Substitutions in a nanobody against a DUF2283 protein

The target was the DUF2283 domain-containing protein from Caldilineaceae bacterium: MKIEFDQVADAIYIRLKDGDVFDTRDVGTGVFVDVDEQDEPIGIEILNASKRFTIQDLTRFTFDFVQTPATVA

The starting nanobody, numbered sequentially along its chain, was: QVQLQESGGGLVQPGGSLRLSCAASGRDVSGYRMSWFRQAPGKEREFVATAGGRNGSTFYADSVQGRFTVSRDNAKNTVYLQMNSLKPEDTAVYYCAIRDDSDSDPFKYYWGQGTQVTVSS

Structure prediction before any mutation:
């Protein structure tokens, strides 16, 4: 999974998995989901990123696993 | 690699209309979202409109909603931007763009060279 901020396009792209893009779904408000032939998500694009997020939002990243109390290392 | 070529720009009076074309070559782009951006002198490039892949989804920036229409002709591997009710603030270089994920850098936007649109009274 890879996240990219493109400053020229002012867009965030989240690559969820590798695969060929077959089509794109408009989910509203400048957010799009790229899908494969099985309609499974490949990536998410968020337009107008600088108008939606602060610099702290764009530069702070946290990954949390929830509901795994027995296996937390 | 995909190559994009915009055309159809020009000088037009306020209230006028222009139709821009973006021809894609190097691969079939019919499943991919193709977008229009614009850049006025001294400003950042801004999103204008997008045409989704085969199912025809469209999305527009608020500033052009109701005035601009994006469409595509997949048989010609081409996307269009019909611009109506043009205003002086629409003056910009208009760029066609695609996020091509078939190359070694799957998140890269590919940009055309741009076509100048000038709206002046």
């Amino acid at each position: 999974m890879k996240i990219e901020f493109d400053q020229v396009a002012d867009a965030i792209y989240i690559r969820l998995k590798d695969g060929d893009v077959f089509d794109t779904r408009d989910v509203g408000t400048g957010v799009f989901v790229d899908v494969d032939e099985q309609d499974e998500p490949i990536g998410i694009e968020i337009l107008n990123a600088s108008k939606r997020f602060t610099i702290q939002d764009l530069t702070r990243f946290t990954f949390d696993f929830v509901q795994t109390p027995a296996t937390v290392a | 690699q995909v190559q994009l070529q915009e055309s159809g720009g020009g000088l037009v009076q306020p209230g006028g209309s222009l139709r821009l074309s973006c021809a894609a070559s190097g691969r079939d782009v019919s499943g991919y979202r193709m977008s229009w951006f614009r850049q006025a002198p001294g400003k950042e490039r801004e999103f204008v409109a997008t045409a989704g892949g085969r199912n025809g989804s469209t999305f527009y920036a608020d500033s052009v909603q109701g005035r601009f229409t994006v469409s595509r002709d997949n048989a010609k591997n081409t996307v269009y931007l019909q611009m109506n009710s043009l205003k002086p603030e629409d003056t910009a270089v208009y760029y066609c763009a695609i996020r091509d994920d078939s190359d070694s850098d799957p998140f890269k936007y590919y940009w055309g060279q741009g076509t100048q649109v000038t709206v002046s009274s």

All structures and effects on binding here were computed from predicted models of the interface, and none was measured.

The first candidate was D101N+S102D+D103R+F107Y, all in CDR3. D101 had formed a salt bridge with target R15 and F107 had lain against target K2 and R15, while S102 and D103 had no steady contact. It ranked better than the start and became the reference. N101 now touched target V21, R103 reached target D18, and Y107 packed on target Y13 and R15, its backbone hydrogen bonding to target E4. Less negative charge plausibly suited this acidic target, though no single substitution could take the credit.

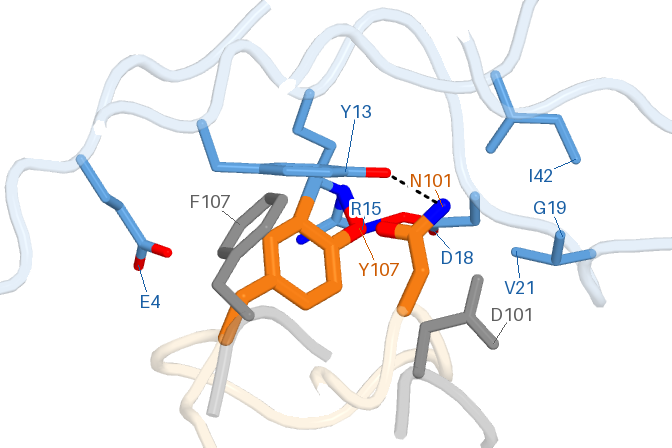
F107Y and D101N near target E4, Y13, R15 and V21, with old side chains gray, new ones orange and target residues blue. Each close-up shows one of several predicted models, with close polar atoms joined by dashes; only those that persist from model to model count as bonds in the text.

R99Y replaced a CDR3 arginine that paired with target E45 and rested on target Y13. The change was expected to reduce affinity. The tyrosine kept the Y13 contact and hydrogen bonded to target E4, but being neutral it could not replace the salt bridge, which was the likely cost.

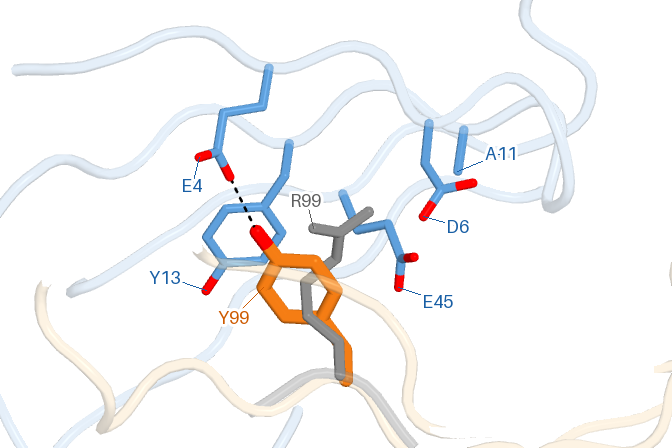
R99Y with target E4, Y13 and E45.

In Y32I+T58N, the CDR1 tyrosine had packed on target V21, and T58 in CDR2 had only grazed target D26. This candidate ranked worse. N58 remained marginal, I32 had no steady partner, and binder N55 lost a hydrogen bond to the backbone of target T24. These losses apparently outweighed the contacts that binder R33 gained.

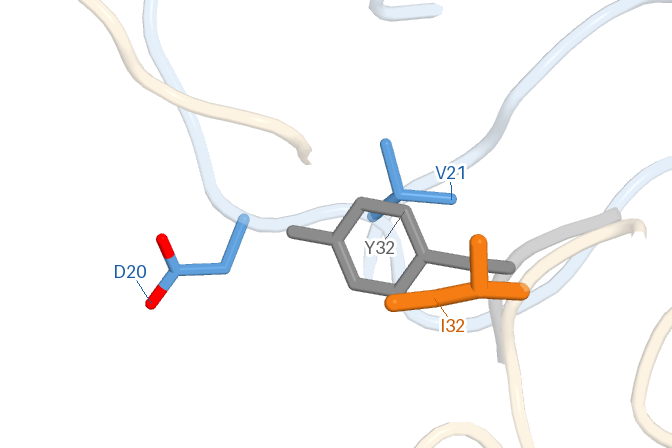
Y32I beside target D20 and V21.

Next came R33P+G52L. R33 in CDR1 had touched target T24 and F32 and formed a salt bridge with target E45; G52 in CDR2 had no steady contact. Expected to be a stronger binder, this became the reference. P33 kept only the T24 contact, but L52 settled on target D26 and F32, and the backbone of binder G31 hydrogen bonded to target T24. New nonpolar packing may have repaid the lost salt bridge, especially as binder R99 still engaged target E45.

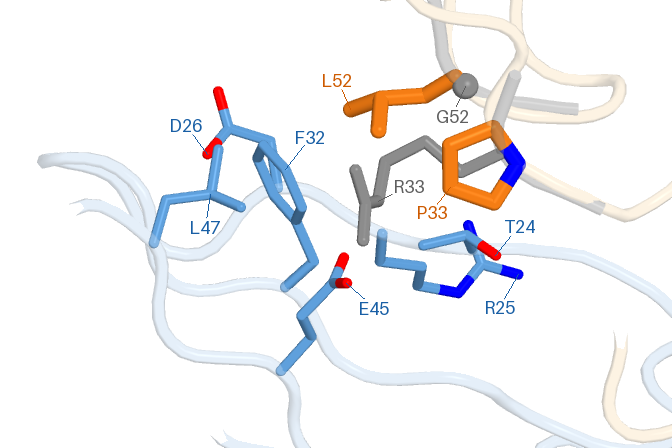
R33P and G52L near target T24, D26, F32 and E45.

L52S+Y109F changed that leucine, with its contacts to target D26 and F32, and a CDR3 tyrosine that packed on target D6, A9 and E45, hydrogen bonding to E45 and, through its backbone, to D6. The pair was expected to reduce affinity sharply. S52 hardly reached the target, F109 kept only target A9, and binder F59 came off target F32. The missing leucine bulk, the missing hydroxyl, or both could have been responsible.

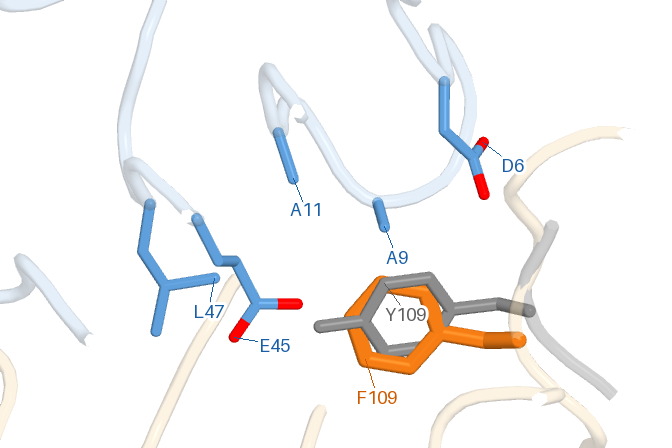
Y109F among target D6, A9 and E45.

Y109L changed the same tyrosine alone, at its site against target D6, A9 and E45. It ranked far worse. Leucine merely brushed D6 and A9 and offered E45 no hydrogen bond, while binder W111 lost its packing on target A9. The site seemed to need the reach of a ring tipped with a hydroxyl.

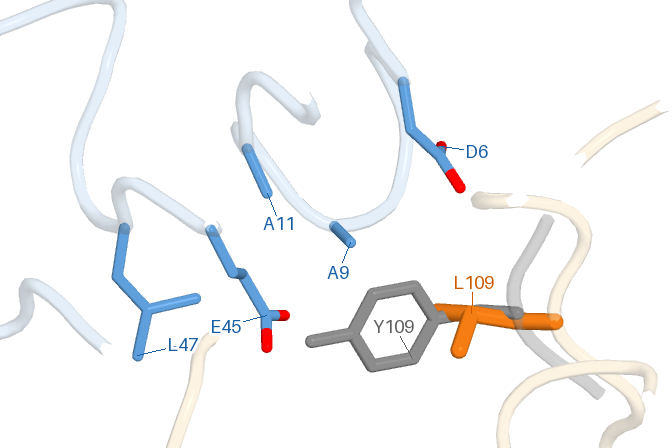
Y109L with target D6, A9, A11 and E45.

R54I+F59Y altered CDR2, where R54 had packed and hydrogen bonded along target F22 and D23, and F59 had covered target T29, G30, F32 and L47. The ranking hardly moved, and the reference stayed. Y59 covered the same patch, and I54 kept the packing and its backbone hydrogen bond to D23, losing only the bond to the backbone of F22. Largely conserved packing probably explained the tie.

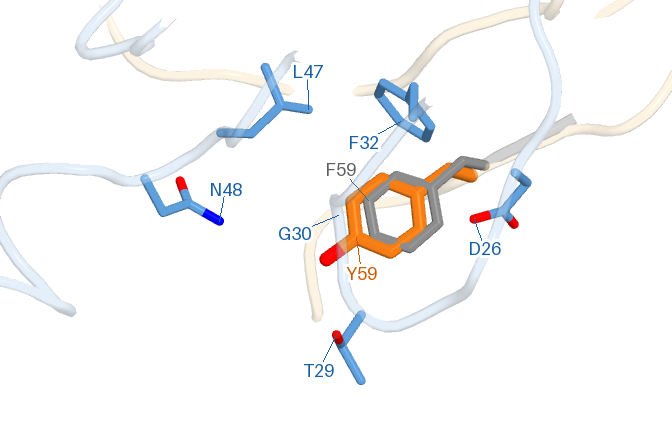
F59Y against target T29, G30, F32 and L47.

D100T+P106G involved two peripheral CDR3 residues: D100 had no steady contact, and P106 skimmed target E4 and R15. This candidate was expected to enhance affinity and was carried forward. Neither new residue made a firm contact, and binder Y107 traded its backbone bond to target E4 for packing on target D6. The contacts did not explain the gain, though less negative charge or a more accommodating loop might have.

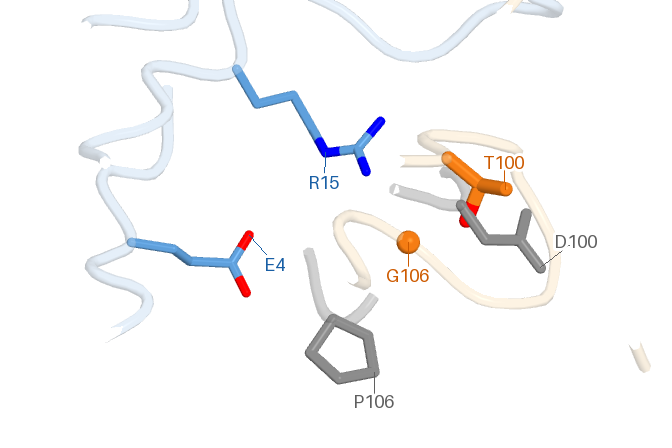
P106G and D100T with target E4 and R15.

R99K kept the positive charge of a residue that by then bridged both D34 and E45 of the target. It was expected to be a weaker binder. Lysine paired with D34 and still touched E45, but without that salt bridge. As with tyrosine here, the E45 pairing was lost, suggesting that arginine's broad guanidinium group mattered beyond its charge.

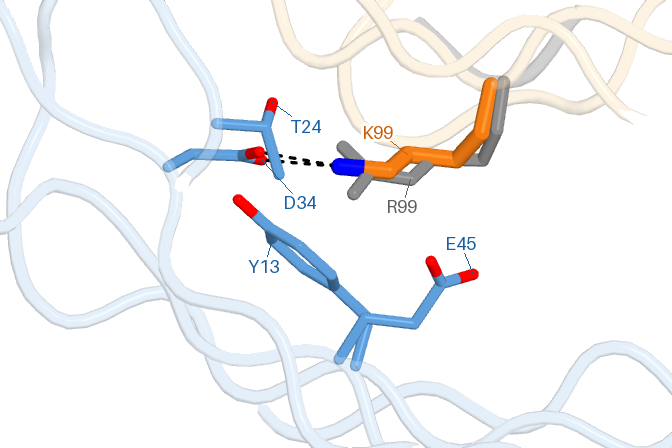
R99K near target D34 and E45.

G31L put a side chain on the CDR1 glycine whose backbone hydrogen bonded to target T24. It ranked better and became the reference. L31 only brushed target F22 and the glycine's hydrogen bonds disappeared, but binder L52 gained packing on target T24 and binder Y107 on target E45. Any benefit was probably indirect, since the leucine's own contacts could not account for it.

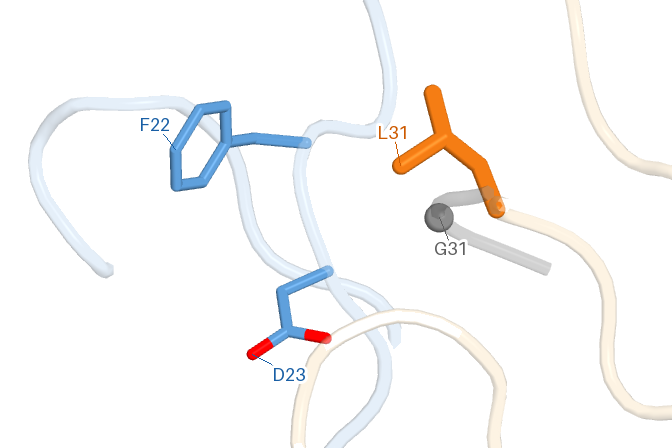
G31L beside target F22 and D23.

P33R+N55G+R103N+Y107P touched all three loops. P33 had packed on target T24, N55 had bonded to that residue's backbone, and R103 had formed a salt bridge with target D20. Y107 had lain on target E4, Y13 and E45, hydrogen bonding to E45. The result was expected to be a much weaker binder. R33 gained salt bridges to target D34 and E45, and N103 bonded to target R15, but G55 and P107 had no steady contact. Losing the tyrosine was a plausible cause, though it was not isolated here.

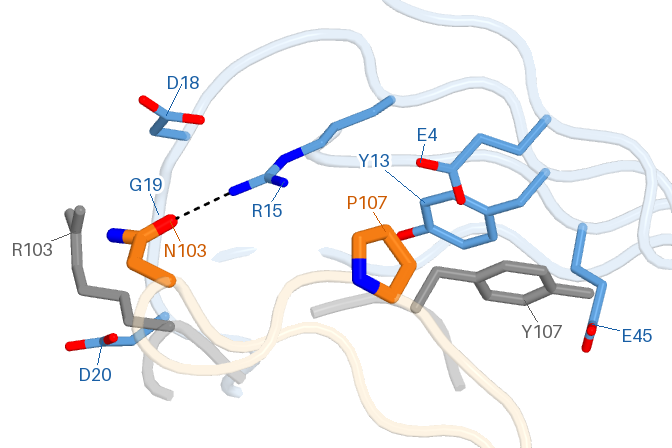
Y107P and R103N with target E4, Y13, R15, D20 and E45.

N55H+F59Y replaced the asparagine bonded to the backbone of target T24 and the phenylalanine on target T29, G30 and F32. Predicted affinity was essentially unchanged, so neither was kept. H55 bonded to target D23 instead, while Y59 retained the patch, adding target L47 and a hydrogen bond to the backbone of target G30. Again, either ring seemed adequate.

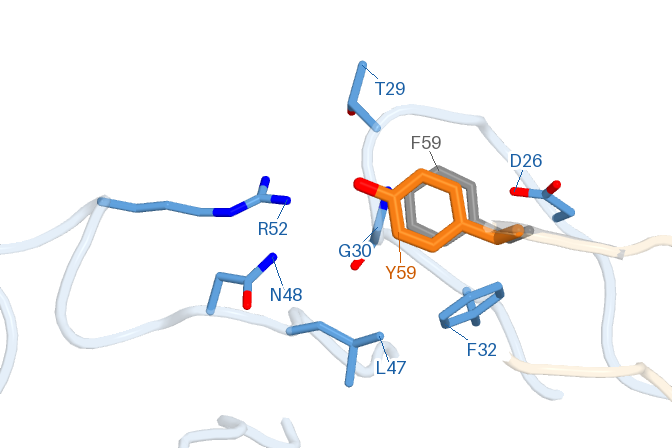
F59Y near target T29, G30, F32 and L47.

N55Q lengthened the same asparagine, the partner of target T24, by one carbon. It ranked level with the reference and was not adopted. Glutamine hydrogen bonded to target D23 and R25, so one polar arrangement appeared to serve as well as another.

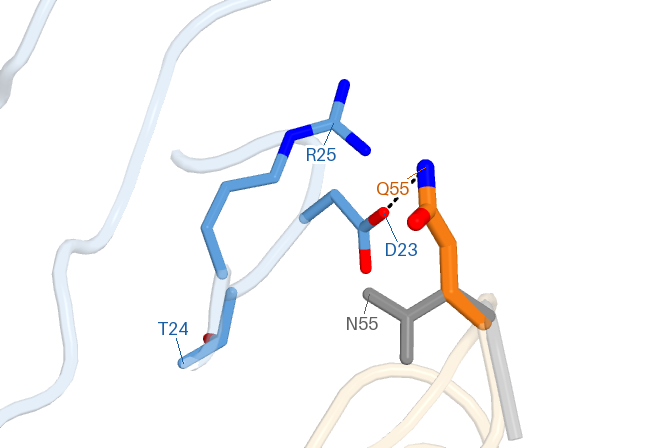
N55Q with target D23, T24 and R25.

R99T+Y107N exchanged the arginine bridging target D34 and E45 and the tyrosine on target E4, Y13 and E45. A large drop in affinity was expected. T99 scarcely reached E45 and N107 had no steady contact. Both side chains were probably too short, stripping E45 of a salt bridge and a hydrogen bond together.

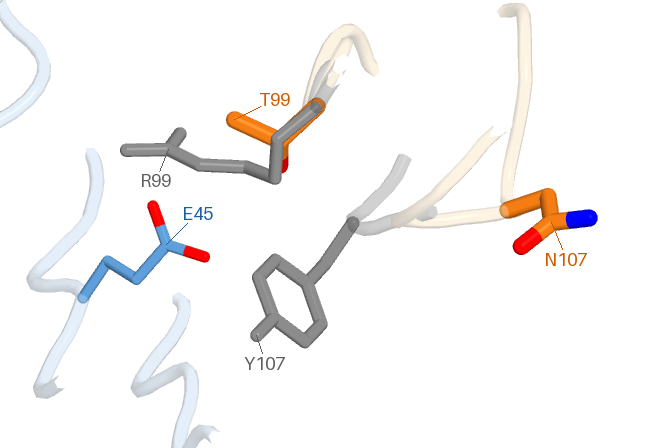
Y107N and R99T near target E45, with the old binder laid onto the new pose.

N55D+Y107L again changed the residue bonded to target T24 and the tyrosine spanning target E4, Y13 and E45. It ranked worse. D55 made no steady contact, perhaps repelled by nearby target aspartates. L107 packed on E4 and Y13 and bonded to E4 through its backbone, but missed E45. Binder Y109 also lost its packing on E45, and binder R103 its packing on target D20.

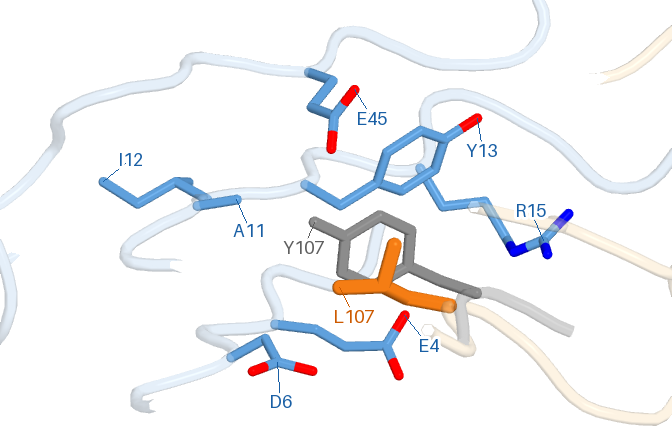
Y107L among target E4, Y13 and E45.

Y107M changed only that tyrosine, with its packing on target E4, Y13 and E45 and its bond to E45. It was expected to reduce affinity. Methionine lay on target E4, D6 and Y13 but did not engage E45, and binder Y109 and R103 lost the same packing as with leucine. Hydrophobic bulk was apparently no substitute for a ring presenting a hydroxyl to E45.

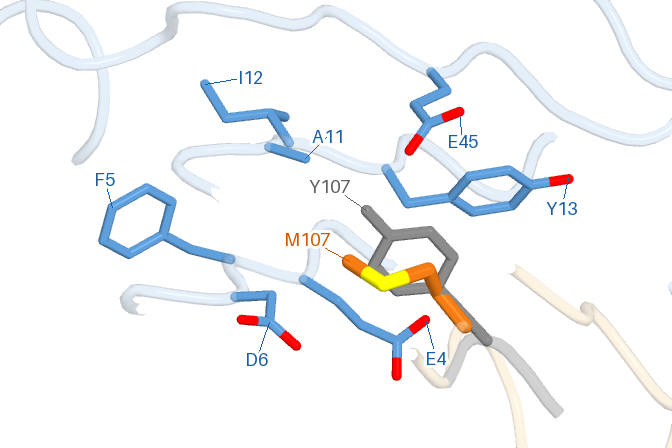
Y107M with target E4, D6, Y13 and E45.

N55L+Y107L placed leucines where the asparagine had bonded to target T24 and the tyrosine to target E45. This candidate was expected to be a weaker binder. L55 just grazed target D23, and L107 again held target E4 and Y13 without E45. Since leucine at 107 fared poorly with either partner at 55, the lost tyrosine was the likelier cause.

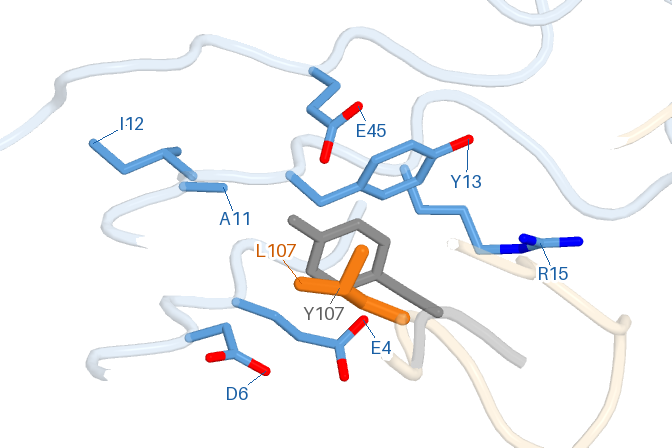
Y107L near target E4, Y13 and E45.

In S57G+F59L+R103K+Y109W, S57 had skimmed target D26, F59 had covered target T29, G30 and F32, R103 had paired with target D20, and Y109 had packed on target A9 and bonded to target E45. The combination ranked worse. G57 had no steady contact, L59 lost T29, and K103 touched only target G19. W109 packed on target D6, A9 and L47, but not E45. The lost polar contacts may have mattered most, though the effects could not be separated.

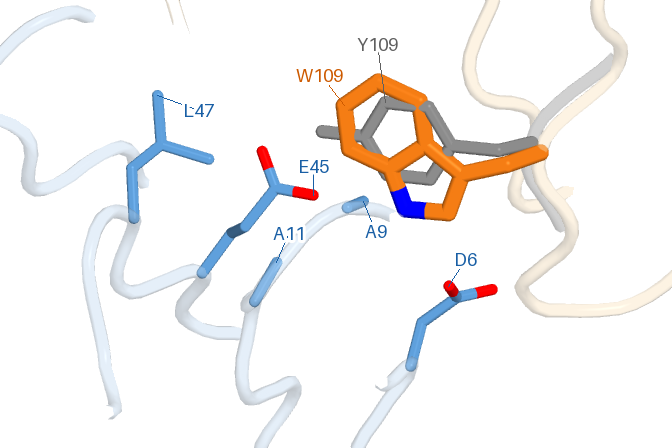
Y109W with target D6, A9, E45 and L47.

L52P+N55D+G106K+Y109L replaced L52 on target T24, D26 and F32, N55 at target T24, G106 at the fringe of target R15, and Y109 on target A9 and E45. It ranked far worse. The model could not place the binder reliably, so no new contacts could be read. Y109L alone had already been very costly, and proline may also have distorted CDR2.

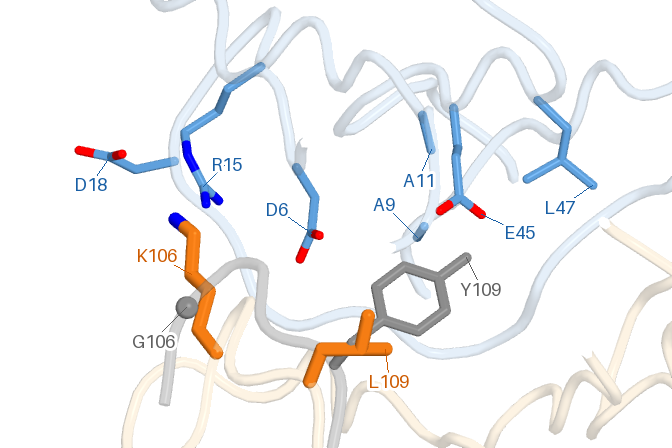
Y109L and G106K near target A9, R15 and E45, with the variant laid onto the earlier design's pose.

The best design was therefore the reference established by G31L, carrying G31L+R33P+G52L+D100T+D101N+S102D+D103R+P106G+F107Y. It ranked far better than the start, and its interface was predicted with confidence. Its sequence was: QVQLQESGGGLVQPGGSLRLSCAASGRDVSLYPMSWFRQAPGKEREFVATALGRNGSTFYADSVQGRFTVSRDNAKNTVYLQMNSLKPEDTAVYYCAIRTNDRSDGYKYYWGQGTQVTVSS

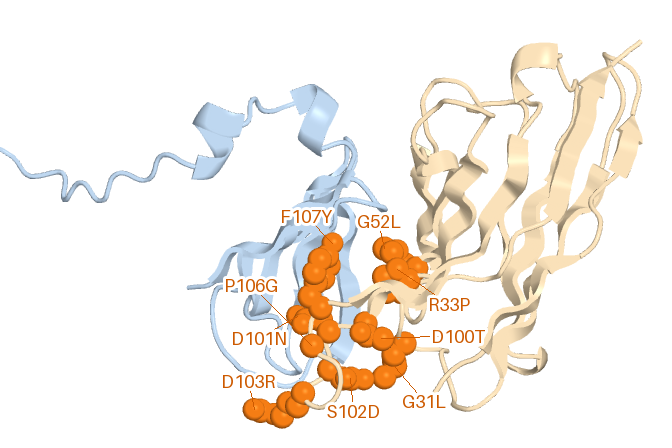
The final complex, with the target pale blue, the binder pale orange and side chains that differ from the start as orange spheres.

Overall, the predictions favored a CDR3 organized around target E45, with arginine at binder position 99 bridging target D34 and E45, and tyrosines at 107 and 109 each hydrogen bonding to E45. These positions had the clearest support, since single substitutions at each ranked worse. Nearby, binder N101 bonded to target Y13, R15 and D34, and binder R103 paired with target D20, although neither was tested alone.

The predictions also favored nonpolar cover for target T24 and F32, supplied by binder P33, L52 and an aromatic ring at 59, with leucine preferred to glycine at binder position 31. Binder position 55 accepted asparagine, glutamine or histidine. The framework, never varied, set F37, R45 and W111 against target V8 and A9, and F47 against target L47. The changes to avoid were replacing the binder's R99, even with lysine, giving up either of its tyrosines at 107 and 109, and, less certainly, shrinking its L52 or adding negative charge beside the target's acidic patches.